The binder covers a patch on a thymidine kinase from a viral metagenome, a surface made of loops, strands and short stretches of helix where aromatic side chains lie among charged ones. The binder is a 65-residue helical minibinder.

Target sequence: MGHLSLLIGCMFAQKTTELLRKVKRYKSIGYKVLVVNYVGDTRYGKDCIASHDKEVELATCVATLKEVDELVRSGEYHVVAIDEGQFFSDLYDNVSKWADELPIHVVISGLDGTSERKPFGDILRLIPHAEEVERLTAFCSECRDGTPATYSRYFGEIKKDEHGVAIGGAEAYRPVCRKHYVDSCRM

Starting binder: GAIERMRALLEADDFEALHVLIFQAIYARHGGRRAPASFFMYRFMTLDPDEQRRYLRAAIEELAR

The two are predicted to dock like this:
Amino acid sequence: MGHLSLLIGCMFAQKTTELLRKVKRYKSIGYKVLVVNYVGDTRYGKDCIASHDKEVELATCVATLKEVDELVRSGEYHVVAIDEGQFFSDLYDNVSKWADELPIHVVISGLDGTSERKPFGDILRLIPHAEEVERLTAFCSECRDGTPATYSRYFGEIKKDEHGVAIGGAEAYRPVCRKHYVDSCRM
Amino acid sequence: GAIERMRALLEADDFEALHVLIFQAIYARHGGRRAPASFFMYRFMTLDPDEQRRYLRAAIEELAR
Repeated sequence: MGHLSLLIGCMFAQKTTELLRKVKRYKSIGYKVLVVNYVGDTRYGKDCIASHDKEVELATCVATLKEVDELVRSGEYHVVAIDEGQFFSDLYDNVSKWADELPIHVVISGLDGTSERKPFGDILRLIPHAEEVERLTAFCSECRDGTPATYSRYFGEIKKDEHGVAIGGAEAYRPVCRKHYVDSCRM
Repeated sequence: GAIERMRALLEADDFEALHVLIFQAIYARHGGRRAPASFFMYRFMTLDPDEQRRYLRAAIEELAR
């Protein structure tokens, strides 16, 4: 029997930082941890760097979780840590089976909602399977007074041409509270 | 080259293969920092197929520069 923990919340809520902090704690007591990221910089994403705030950690970079299924089932690892779980289209199918069938702890960080506050990928589908769910917040970038932000708002133009923010970038997204989310929609 | 491959995948409507290739190219262009590639994915995953095609085309042209 396994165990499933979810670290969810909006963009900029420091979910990856918290995931890597947990990874370091497991490693400090001798646990073998498989860190999984979505595709990396190499043509074969087996080894890539998971980094945050200049800290670096080796990760196995794959496009689907099926690609690590044999490794997860090998018995070599006590913990599987998945960052950006919302990117994996097979997240639910693999993680639910791993947690039910294997004596491992699966820890997943990911976005619970899109910028339109709709479910993001399979993240919410895993809540009924999780023993632990932590919802992290950021600070509202519009209030700037410590008010918690739970939503990721996209500020790019819906009808904008292909210049600038059309292909994304951190500056097109801001963490906001409910008031500022609703206010941005009225514009 | 890689850009010609991306354009061929776009013409074939193979968005699944194409977005992965674009993600990897963005990742490599930014010295292994994941954030730019992740923000590409955040937007790509929220768009309908017609908007996805426009977005992927814009990304290819940005990578071609």

All structures and outcomes here are computed predictions, not measurements. Each round alters the reference, meaning the best design so far, and is compared with it. Substitutions are always in the binder.

## Round 1

Problem: In the computational model, does V20F+S38R+R43V tighten or loosen the complex?

Solution: It loosens the modelled complex greatly, leaving no reliable binding arrangement. In the reference, V20 on binder helix 2 rests against target V39. On helix 3, S38 hydrogen-bonds to target E84 and touches F87, while R43 lies against target Y154. Larger side chains at 20 and 38 may crowd the interface, and valine may fall short of Y154, but no single substitution can be blamed.

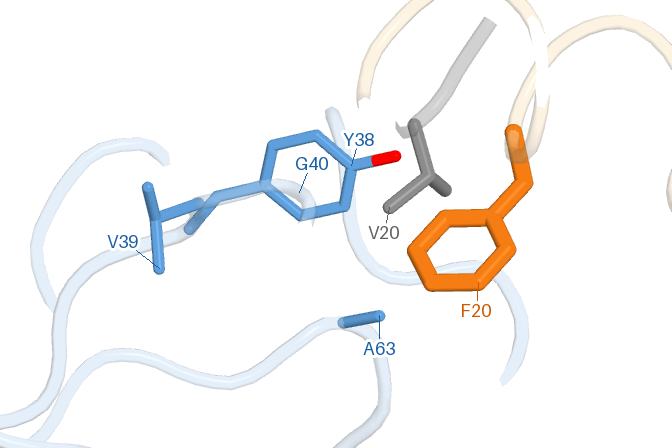
V20F near target Y38, V39, G40 and A63, with the old side chain gray, the new one orange and target residues blue. Dashes in these pictures mark polar contacts in a single prediction; only those that persist from model to model count as bonds in the text.

## Round 2

Problem: Evaluate how M45Q affects predicted binding compared with the reference.

Solution: It probably underperforms the reference by a wide margin, and the model cannot place it with confidence. M45, on helix 3, nestles against target F87 and F120. Glutamine is similar in length, but its polar amide likely suits these aromatic rings poorly.

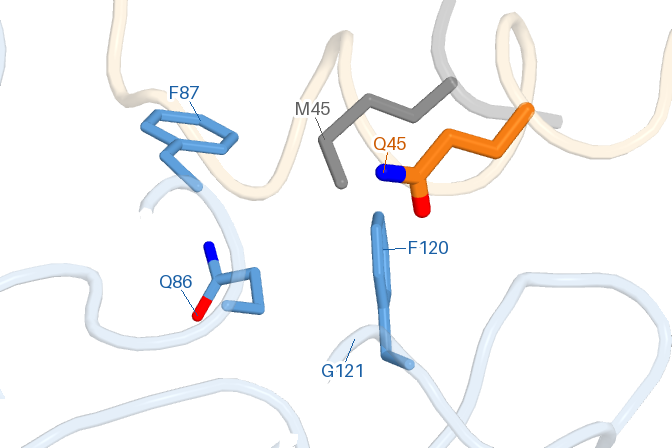
M45Q, overlaid on the earlier design's pose, with target Q86, F87, F120 and G121.

## Round 3

Problem: How is predicted binding affected by A28L?

Solution: Very negatively, with no dependable docking. A28, on helix 2, has no lasting contact with the target, so the contacts do not explain this. Leucine's bulk might disturb the binder's own fold.

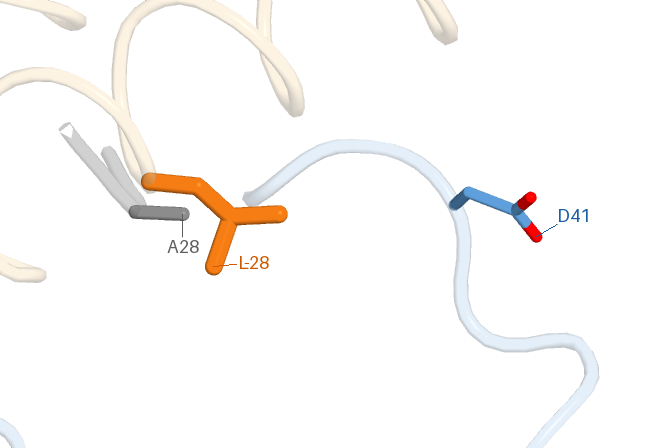
A28L with target D41.

## Round 4

Problem: For predicted binding, is H19R an upgrade or a downgrade?

Solution: An upgrade in the model. H19, on helix 2, hydrogen-bonds to target Y38. Arginine keeps that bond and adds one to the backbone of target F87, probably because it reaches farther and offers more donor groups. H19R joins the reference.

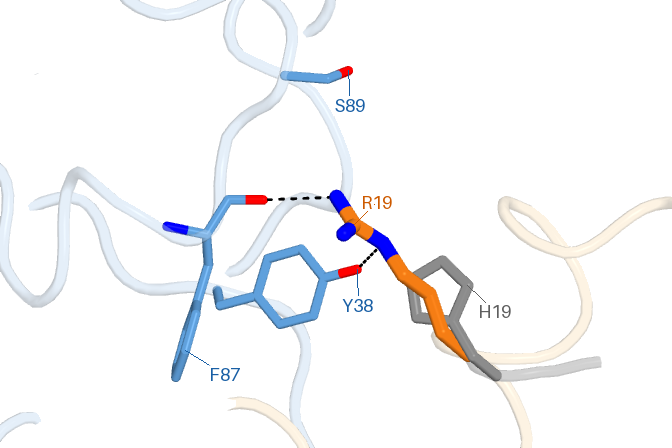
H19R with target Y38, F87 and S89.

## Round 5

Problem: How does computed binding shift, if at all, with I26L+Y27K+M41H?

Solution: It shifts sharply downward, and the binder's placement becomes uncertain. In the reference, I26 and Y27 on helix 2 touch the target, the first at I167 and the second at G40 and D41. M41, on helix 3, sits against target Y38 and F87. Losing the tyrosine ring or putting polar histidine among aromatics could each hurt, but their effects cannot be separated from that of I26L.

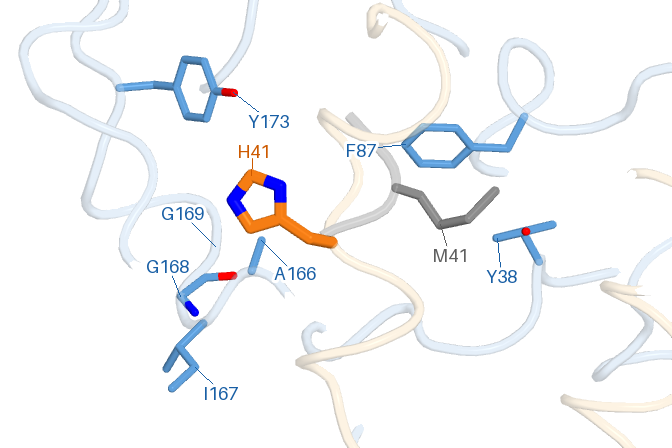
M41H amid target Y38, F87, A166 to G169 and Y173.

## Round 6

Problem: Does R34N tighten or loosen the modelled complex?

Solution: It loosens the modelled complex. R34, on helix 3, lies against target N37 and hydrogen-bonds to the backbone of Y38 and V39. Asparagine only grazes N37 and V39, apparently too short to hold this loop. Binder Y27 gains a hydrogen bond to target D47, but binder S38 loses its bond to E84.

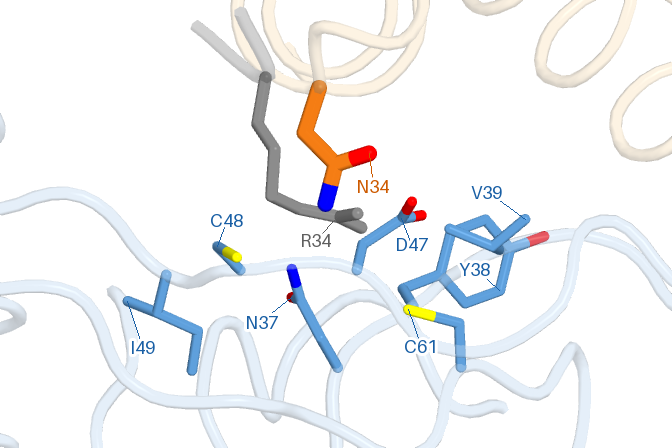
R34N with target N37, Y38, V39 and D47.

## Round 7

Problem: Evaluate M45V against the reference for predicted binding.

Solution: It probably underperforms the reference. Methionine touches target Q86, F87 and F120, whereas valine reaches only F120. Binder M41 also loses target Y38, though binder Y42 and T46 pick up target Y173 and E116 respectively. Valine is nonpolar, so the result suggests that length matters here too.

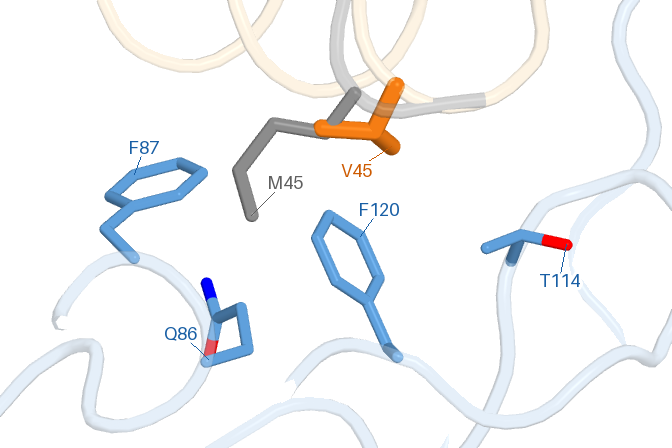
M45V with target Q86, F87, T114 and F120.

## Round 8

Problem: What does M41L do to predicted binding?

Solution: Very little. Leucine meets target Y38 and F87 just as methionine does, so either hydrophobic side chain seems to serve. A hydrogen bond from the backbone of binder R43 to target Y173 disappears without evident cost. The reference keeps M41.

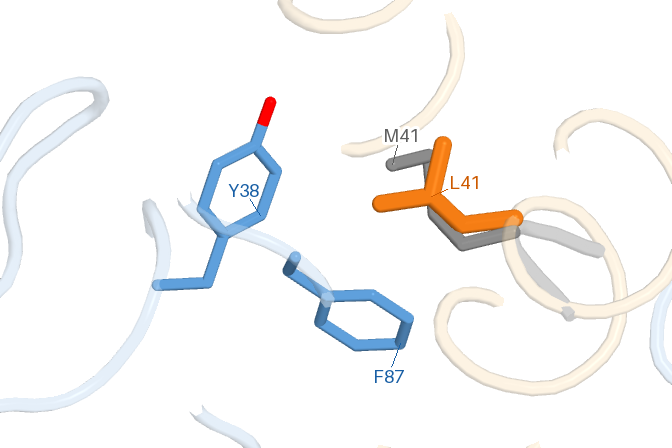
M41L with target Y38 and F87.

## Round 9

Problem: Is T46S a predicted upgrade or downgrade for binding?

Solution: A predicted upgrade. Both residues touch target T114 from helix 3, so the contacts do not account for the gain. Serine keeps the hydroxyl and drops a methyl group, which may ease the fit against this loop. T46S is carried forward.

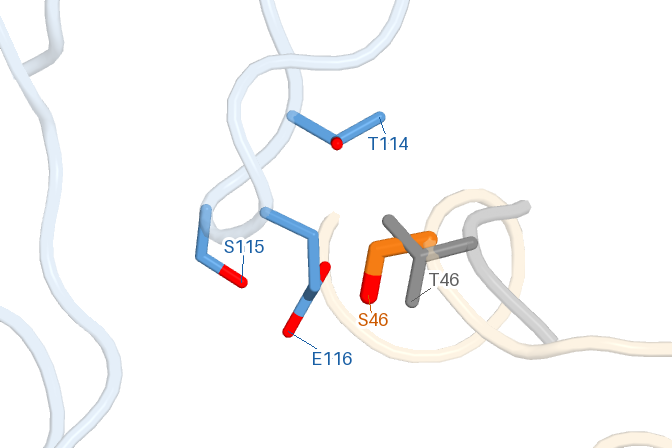
T46S with target T114, S115 and E116.

## Round 10

Problem: Which way, if any, does predicted binding shift with F23Y+S38N+F40W?

Solution: It shifts upward. On helix 2, Y23 keeps phenylalanine's contacts with target Y38 and V39 and also reaches F87. On helix 3, N38 still touches target F87 and makes a hydrogen bond to E84 that serine lacks in the current reference. W40 meets target I167 as F40 does, while binder I26 and A59 lose touch with it. The added contacts plausibly help, but the credit belongs to the set, and all three substitutions enter the reference.

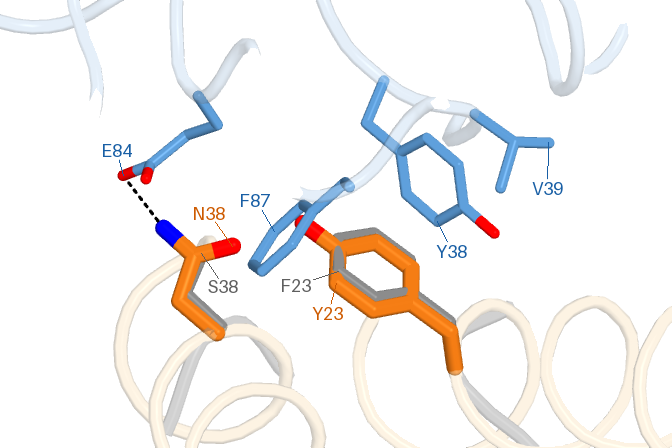
F23Y and S38N with target Y38, V39, E84 and F87.

## Round 11

Problem: In the model, does A17E+H30N+R33E tighten or loosen the complex?

Solution: Neither; predicted binding is about the same. Positions 17, on helix 2, and 33, in a loop, have no persistent target contact before or after. H30, on helix 2, hydrogen-bonds to target D161, and asparagine loses that link, while binder I26 regains target I167. The bond may be dispensable, or its loss offset. The reference stands.

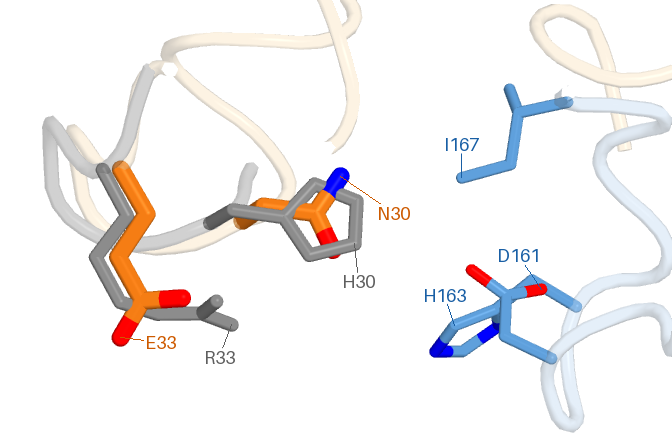
H30N and R33E with target D161, H163 and I167.

## Round 12

Problem: Evaluate the predicted binding of M45S relative to the reference.

Solution: It probably underperforms the reference. Serine retains target F120 but loses F87, and binder Y42 no longer nestles against target E84. Taken with glutamine and valine, this suggests that position 45 needs both reach and nonpolar character.

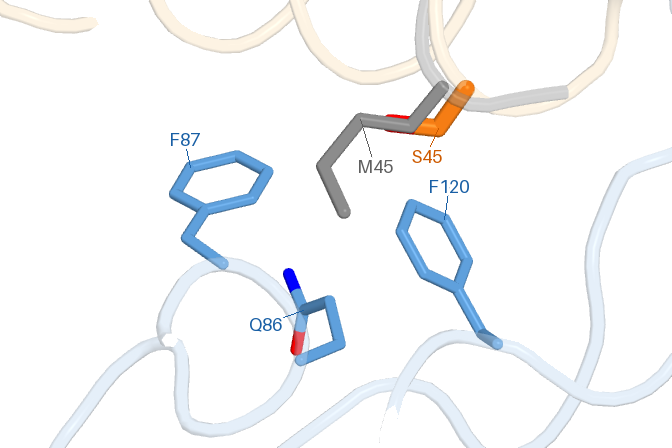
M45S with target Q86, F87 and F120.

## Round 13

Problem: How is computed binding affected by E62A?

Solution: Hardly at all. E62, on helix 4, touches target K160, G164 and V165 and forms a salt bridge with K160. Alanine keeps only V165. The salt bridge seems to add little, as is common where water competes for the charges. The reference retains E62.

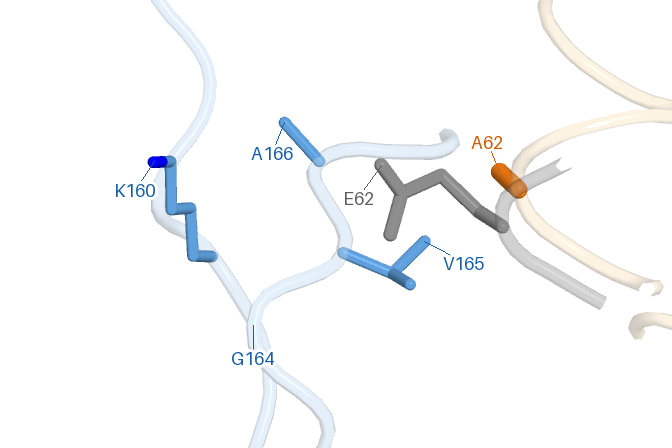
E62A with target K160, G164, V165 and A166.

## Round 14

Problem: For modelled binding, is P49E an upgrade or a downgrade?

Solution: Neither; a sideways move in the model. Neither proline nor glutamate at this helix 4 position makes steady contact with the target, which fits the outcome. P49 stays.

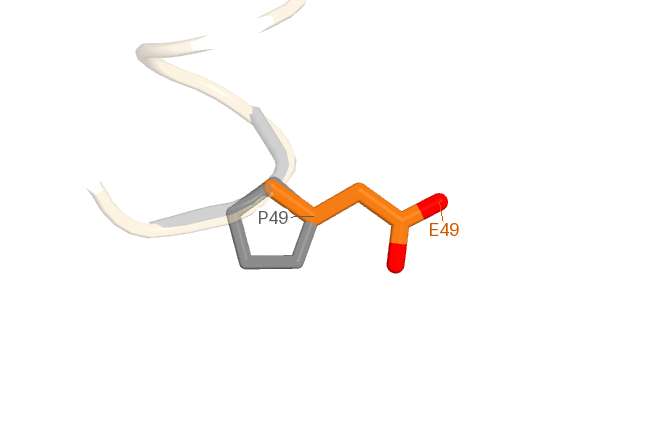
P49E, with no target residue close enough to draw.

## Round 15

Problem: How, if at all, does predicted binding shift with Y55F+E62L+R65Q?

Solution: It barely shifts. On helix 4, Y55 only brushes target A166 and G168, whereas F55 rests on V165. L62 trades glutamate's contacts, including the K160 salt bridge, for target A166 and I167. At the binder's tip, Q65 removes a positive charge near K160 and has no stable contact. Binder E16 also loses its hydrogen bond to target S89. Gains and losses may cancel, and the reference is unchanged.

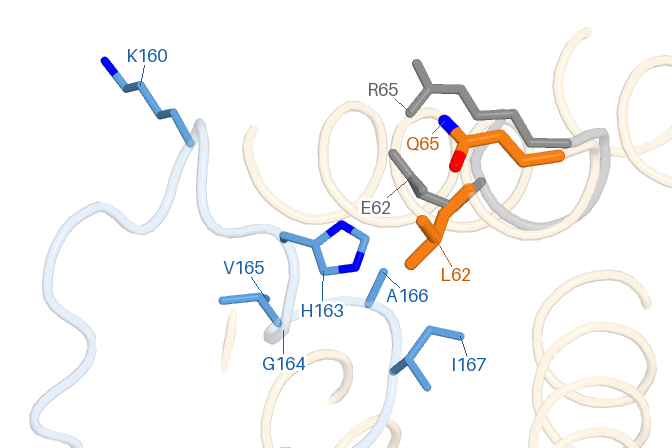
E62L and R65Q with target K160 and H163 to I167.

## What this target wants

The best design is the round 10 reference, H19R+F23Y+S38N+F40W+T46S. It has a confidently modelled interface and is predicted to bind far better than the start.

Final binder: GAIERMRALLEADDFEALRVLIYQAIYARHGGRRAPANFWMYRFMSLDPDEQRRYLRAAIEELAR

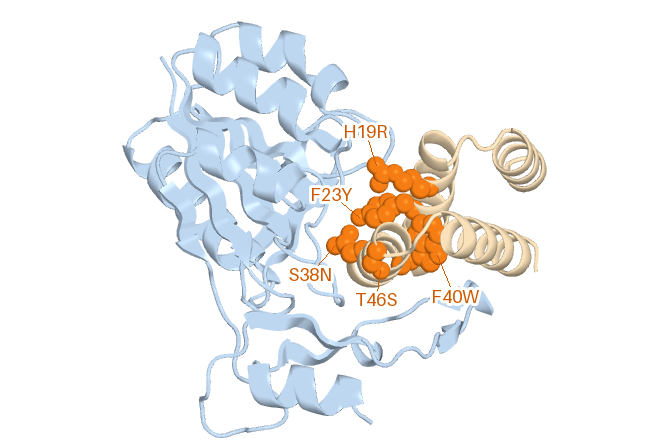
The whole final complex, with the target pale blue, the binder pale orange and side chains that differ from the start as orange spheres.

The predictions favor hydrophobic coverage of target Y38, F87 and F120. Binder position 45 does best with long, nonpolar methionine, and position 41 accepts methionine or leucine. Binder F39 and Y42 add aromatic contacts, F39 around target F12 and Y173 and Y42 around M11, F87 and L111, though neither is tested by substitution.

Around this core, the predictions favor long hydrogen-bond donors: R19 for the backbone of target F87, and R34 for that of Y38 and V39. Serine is preferred to threonine at 46. Y23, N38 and W40 are favored as a set, supplying aromatic contacts and a bond to target E84. Binder positions 49 and 62 appear tolerant.

The modelled results argue against short or polar residues at 45, asparagine at 34 and leucine at 28. They also count against V20F+S38R+R43V and I26L+Y27K+M41H, without showing which members do the harm.